Designing a minibinder against coenzyme PQQ synthesis protein D

The target, bacterial coenzyme PQQ synthesis protein D: MPLTPDARPALWRLARLDFDPVRGQRVLLYPEGAMLLNGTGAAILELCDGRRTLADIAGELGARYGGADLLADVTEYLNALEQREMVRDAR

The starting binder, 92 residues long: GRIIIYLDSEYAKEAREKVKEILTAMGKHYPVTIKEIPVKAEHPPGFSADLRLEVDLSEEALRDRGEYIKRFLKIEAKQDGRPPPYVFLIPN

This is the structural model for those sequences.
Amino acid sequence: MPLTPDARPALWRLARLDFDPVRGQRVLLYPEGAMLLNGTGAAILELCDGRRTLADIAGELGARYGGADLLADVTEYLNALEQREMVRDAR
Amino acid sequence: GRIIIYLDSEYAKEAREKVKEILTAMGKHYPVTIKEIPVKAEHPPGFSADLRLEVDLSEEALRDRGEYIKRFLKIEAKQDGRPPPYVFLIPN
């Protein structure tokens, strides 16, 4: 189900943030592979603790980036990962 | 193939359940047999594991999920503040 601003995103139980030292890059590790993450993707997923709402995540990142309104961007990113079953709503 | 996991017996049930979950994830249903073997008390300084899990699985399952299992268990232990397990992948 699509994530809304009130959702509490969390990584899938078998997904983990990890680091690829050869590429010098953050990854999302899962049973069949690893998804390379850019800095924005890693920053979003670090906040997906199942306790913050999606709106909270967007607000915290927006504050880091000069008050930018990131709700639409965070929603789109997390829903793409929800479709791939890497992120879920922990509510 | 075989995966050998040395860990603190306190966490053995969780580790067994996670190995089985991983071997059935994403539409796979790899058969597995897991044996628990106590580790003898004489071991090197800093070695805290008191249990050895012997995970018997096909060569296909080992190729597909072995390295992931090794990485996942180490990451999970670190996140939970637990001593890392020692994991060895033994192909046939």

The site on the target combines strand residues R16, L17, D18, L29 and Y30 with loop residues W12, R13, L14, A15, P31, E32 and M86. Every structure and effect described here comes from computation, not measurement. Each round makes one or more swaps in the baseline, the best binder so far. The first baseline is the starting design, which has no reliable predicted position on the target.

1. What does K18→Y in the binder's first helix do? Prediction: the design binds better. It now takes up a defined position, with Y18 against target R13 and L14. An aromatic ring plausibly suits this patch better than a positive lysine beside an arginine. Y18 joins the baseline.

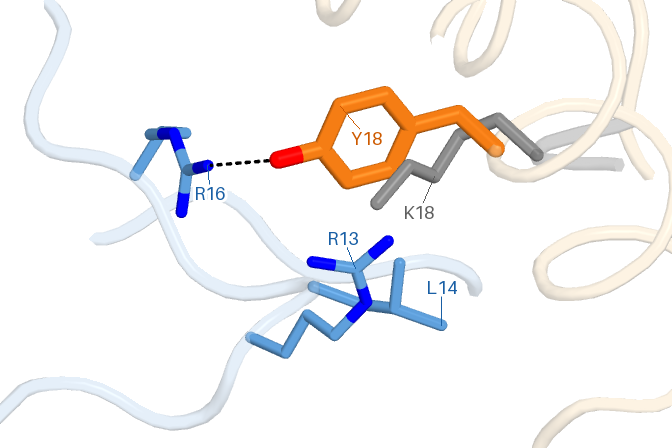
K18→Y, with the old side chain in gray, the new one in orange, and target R13, L14 and R16 in blue. Dashes in these pictures mark polar contacts in a single prediction; only those that persist from model to model count as bonds in the text.

2. How about E21→L in helix 1 with F72→Y in helix 2? Prediction: binding is far worse. In the baseline, E21 rests on target R13 and L14 and forms a salt bridge with R13, while F72 lies against target L14 and R16. With the charge removed and a hydroxyl added, the binder cannot be placed reliably. Neither swap is kept.

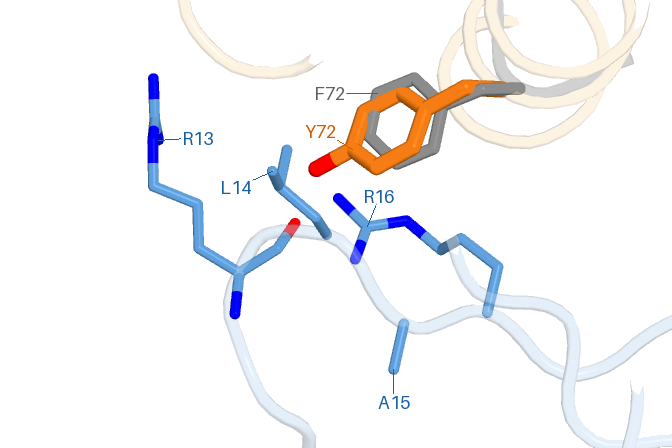
F72→Y, overlaid on the earlier design's pose, with target R13, L14, A15 and R16.

3. What follows from A41→V in a loop and F88→E in strand 4? Prediction: this pair binds far better. Neither position keeps a steady contact with the target before or after, so the contacts do not explain the gain. Both swaps are carried forward.

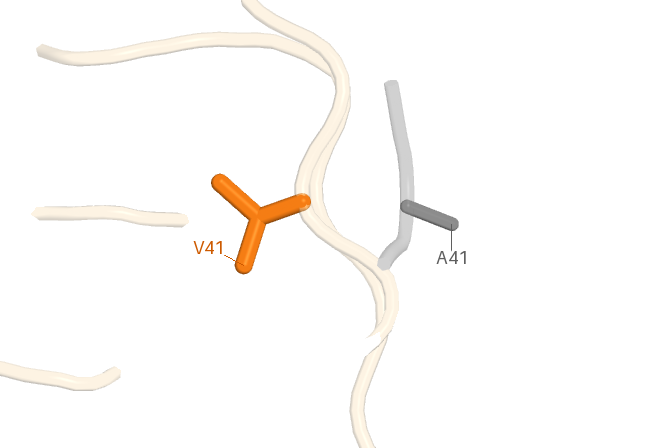
A41→V, with no target residue near enough to draw.

4. Suppose the loop swap M26→R comes with I75→M in helix 2? Prediction: far worse binding. M26 touches target W12, Y30, P31 and E32. R26 leaves Y30 and P31, reaches target M86 and the backbone of target R84, and bridges to E32, which binder R65 ceases to do. M75 keeps the isoleucine's contacts with target R16 and D18 and adds L29. The baseline stands.

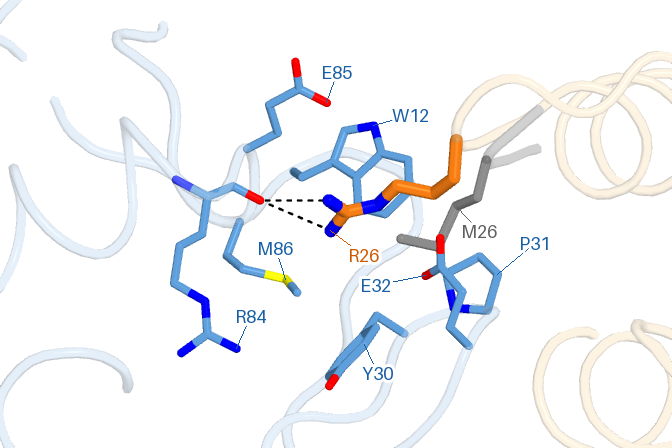
M26→R among target W12, Y30, P31, E32, R84, E85 and M86.

5. And M26→R alone? Prediction: it binds about the same. R26 again gives up target Y30 and P31 and takes over binder R65's salt bridge to target E32, apparently an even trade. This suggests that I75→M, alone or in combination, causes the loss in round 4. The baseline keeps M26.

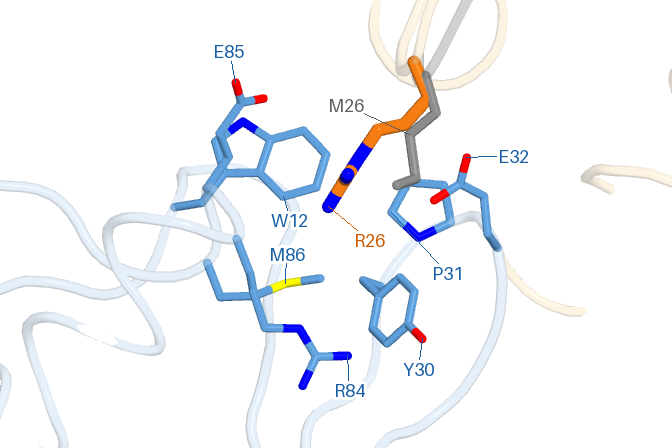
M26→R as a single swap, with target W12, Y30, P31, E32, R84, E85 and M86.

6. What happens with I22→V in helix 1 and R71→E in helix 2? Prediction: the variant binds far worse. V22 still touches target L14, as I22 does. E71 stays against target L29, but the arginine's salt bridge to target D18 gives way to two neighboring negative charges. Repulsion is a likely cause, though the smaller valine may contribute. Both are dropped.

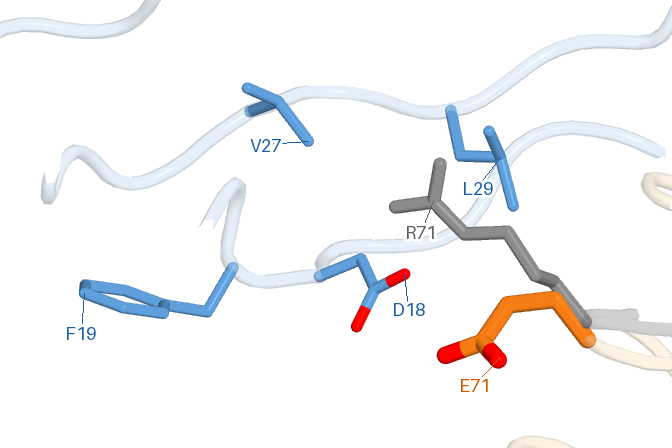
R71→E with target D18, F19, V27 and L29.

7. How does E21→F fare alongside R71→Q? Prediction: it binds far worse, and the baseline is unchanged. Neutral side chains replace the salt-bridge partners of target R13 and D18, and no dependable arrangement of the complex emerges. Losing both charge pairs could account for this, but their shares cannot be separated.

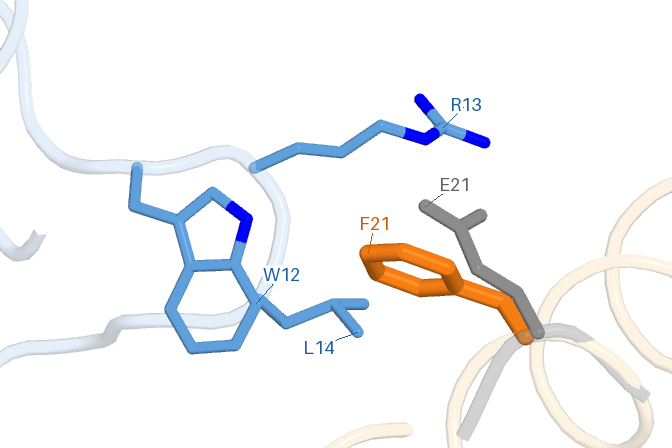
E21→F, overlaid on the earlier design's pose, with target W12, R13 and L14.

8. What of the binder's K13→E in helix 1 and P84→E in a loop? Prediction: better binding. Neither position touches the target consistently in either form, so the contacts offer no explanation. A more negative binder might suit target R13 and R16 at a distance, but that is conjecture. Both enter the baseline.

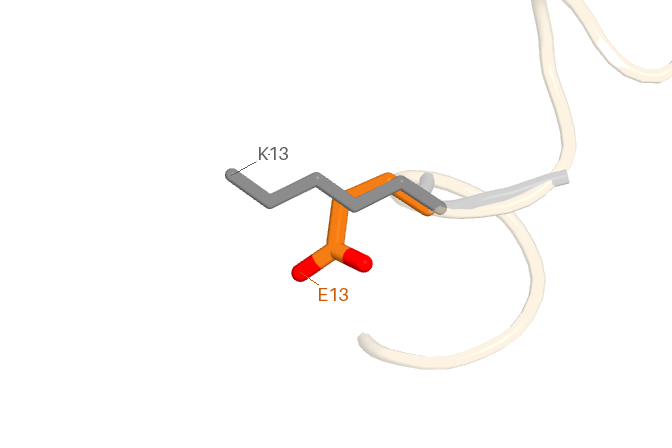
Binder K13→E, with no target residue close enough to show.

9. What if helix 1 takes both Y18→R and E21→M? Prediction: the result binds far worse. Y18 and E21 both lie against target R13 and L14, whereas the variant finds no settled position. Adding a positive charge while removing a negative one probably makes this face a poor match for R13. The pair is discarded.

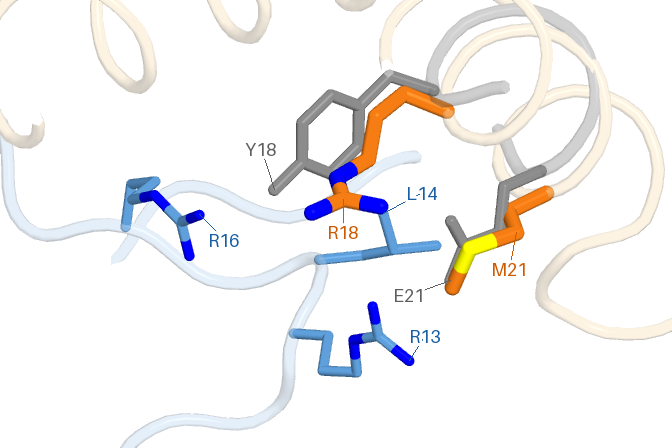
E21→M and Y18→R with target R13, L14 and R16.

10. Where does the loop swap K28→S lead when paired with R71→P? Prediction: to far worse binding. In the baseline, K28 pairs with target E32, and R71 pairs with target D18 while touching L29. Neither replacement can form a salt bridge, and proline may also distort helix 2. The binder's placement becomes uncertain, and the baseline holds.

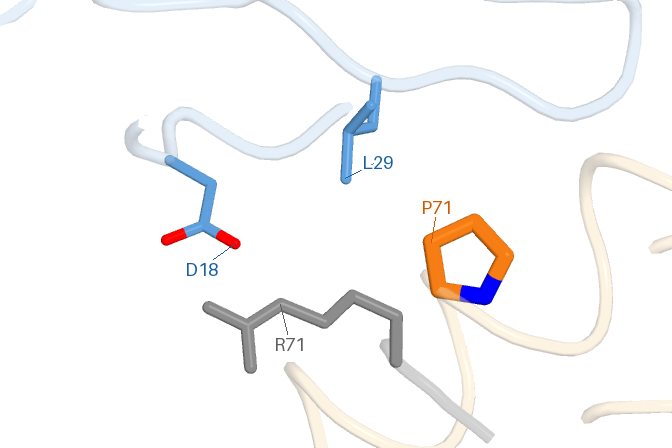
R71→P with target D18 and L29.

11. How do K28→N and R71→D do at those same positions? Prediction: they too bind far worse, and are set aside. No reliable complex is predicted. Target E32 and D18 each lose a positive partner, and an aspartate at binder position 71 would be expected to repel D18.

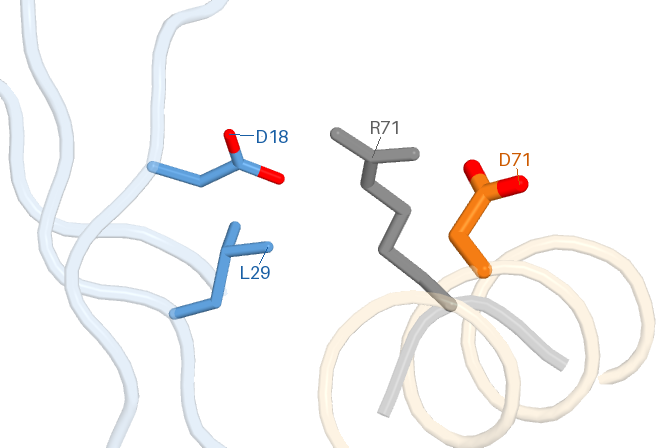
R71→D with target D18 and L29.

12. What does E21→L do by itself? Prediction: the design binds worse. Leucine preserves the packing against target R13 and L14 but cannot bridge to R13, which suggests that the charge matters here. Binder Y18 also loses touch with R13, and binder K28 loses its bridge to target E32. E21 stays.

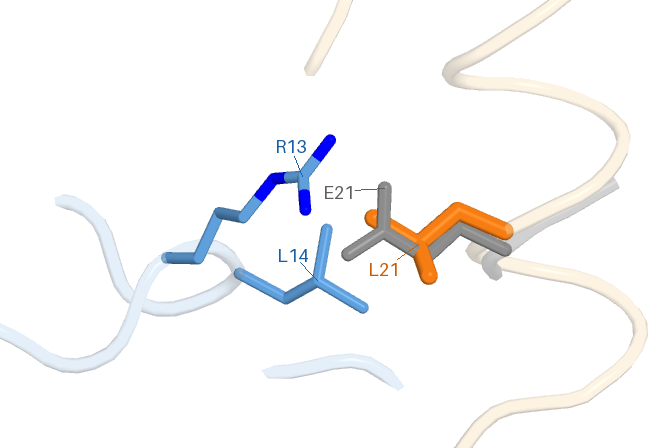
E21→L beside target R13 and L14.

13. And E21→W together with K28→N? Prediction: binding is far worse. The swaps remove charged partners of target R13 and E32, leaving the binder without a clear docking position. Tryptophan's bulk may add to the cost, though this pair cannot show that. Neither is adopted.

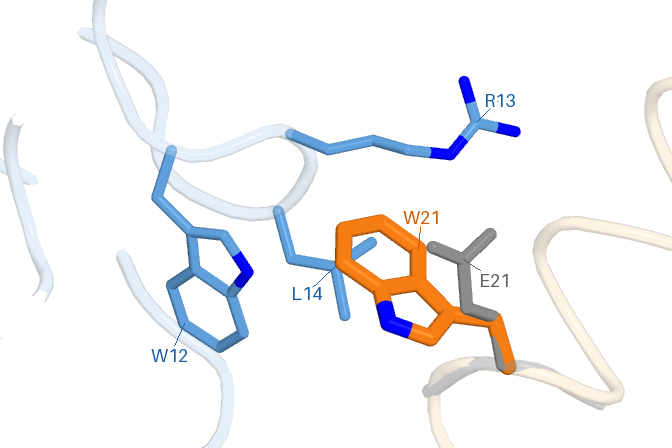
E21→W, overlaid on the earlier design's pose, with target W12, R13 and L14.

14. What comes of R65→H and R71→K, both in helix 2? Prediction: this version binds far worse. R65 rests on target P31 and bridges to E32, while H65 instead hydrogen-bonds to the P31 backbone. K71 keeps target L29 but loses D18, so positive charge alone may not replace arginine's reach and shape. Binder M26 also slips off P31. Both arginines remain in the baseline.

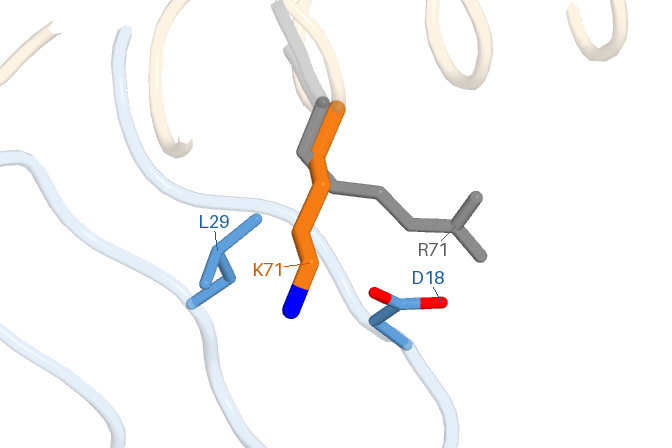
R71→K with target D18 and L29.

15. How does the binder respond to I22→L and, in the following loop, A25→S? Prediction: it binds far worse. I22 contacts target L14, and A25 sits against target W12 and P31, but the variant cannot be positioned with confidence. This nonpolar patch may tolerate altered branching or an added hydroxyl poorly. The swaps are not retained.

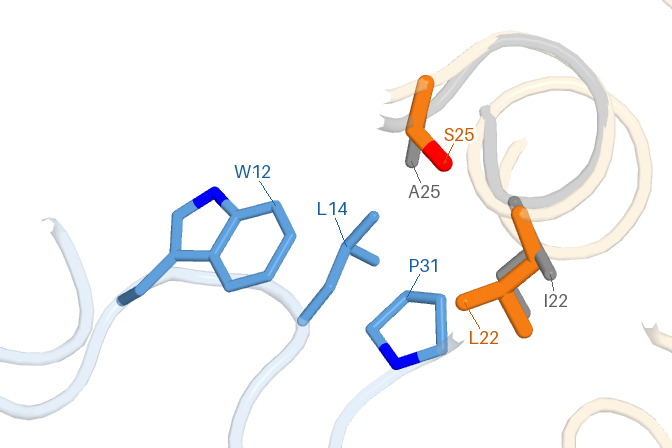
A25→S and I22→L, overlaid on the earlier design's pose, with target W12, L14 and P31.

16. What about I22→R with D64→S in helix 2? Prediction: far worse binding, leaving the baseline as it is. S64 removes a negative charge near target E32 and only grazes P31 and E32. R22 trades packing on target L14 for a positive charge near target R13. Binder Y18 loses both R13 and L14, and binder E21 no longer rests on R13. The arginine seems the likelier cause, though it is not tested alone.

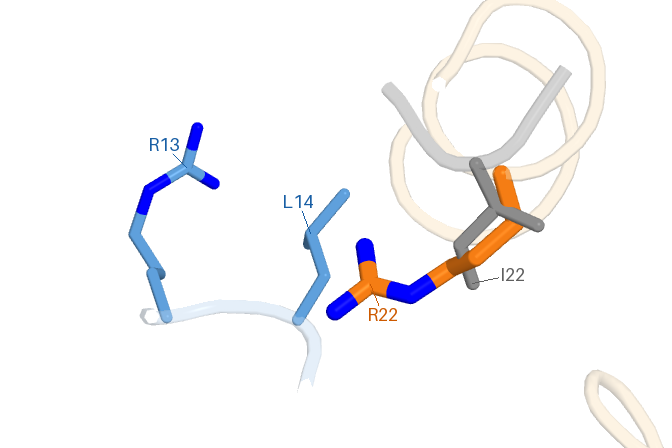
I22→R with target R13 and L14.

17. What is the effect of R65→Y? Prediction: the design binds far worse. Tyrosine keeps the contact with target P31 but loses the salt bridge to target E32 and, unlike in round 5, no new arginine takes over. Binder A25 and M26 also leave target W12, and binder D64 is no longer near E32, hinting that the bridge helps seat this region. R65 is kept.

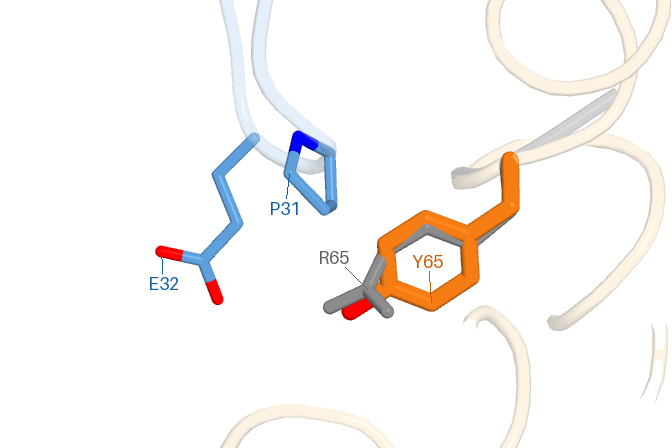
R65→Y with target P31 and E32.

The best design overall carries K18→Y, A41→V, F88→E, K13→E and P84→E, and is predicted to bind far better than the start, with a confidently modelled interface.

Its sequence: GRIIIYLDSEYAEEAREYVKEILTAMGKHYPVTIKEIPVKVEHPPGFSADLRLEVDLSEEALRDRGEYIKRFLKIEAKQDGRPEPYVELIPN

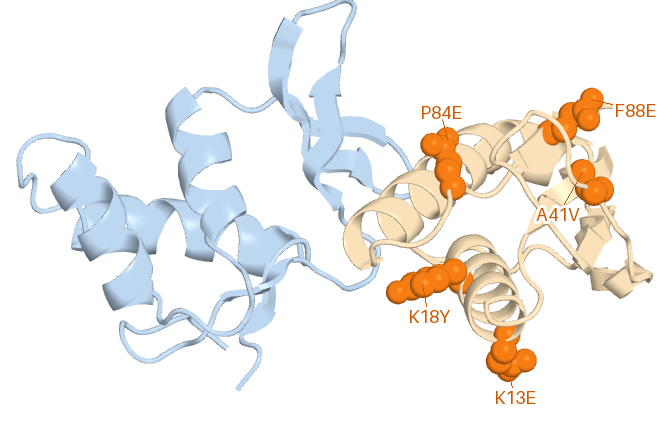
The final complex, with the target in pale blue, the binder in pale orange, and side chains that differ from the start as orange spheres.

On binder helix 1, the predictions favor tyrosine at 18, glutamate at 21 and isoleucine at 22, which together cover target R13 and L14. In the following loop, small nonpolar A25 and longer M26 meet target W12 and P31, although arginine is tolerated at 26. Positive K28 and R65 pair with target E32, and arginine at 71 pairs with target D18.

Helix 2 supplies further contacts. Aromatic Y68 lies on target L29, Y30 and P31 and hydrogen-bonds to the L14 backbone, nonpolar F72 and I75 rest against target R16, and binder E76 and Q79 give that arginine a salt bridge and a hydrogen bond. None of these is varied alone. The swaps away from the interface are favored as pairs, for reasons the contacts do not reveal.

The predictions argue against removing salt bridges without replacement, placing positive charge beside target R13 or negative charge beside target D18, and assuming that a chemically similar side chain will fit. The evidence is clearest for binder Y18, E21 and R65, each isolated by a single swap.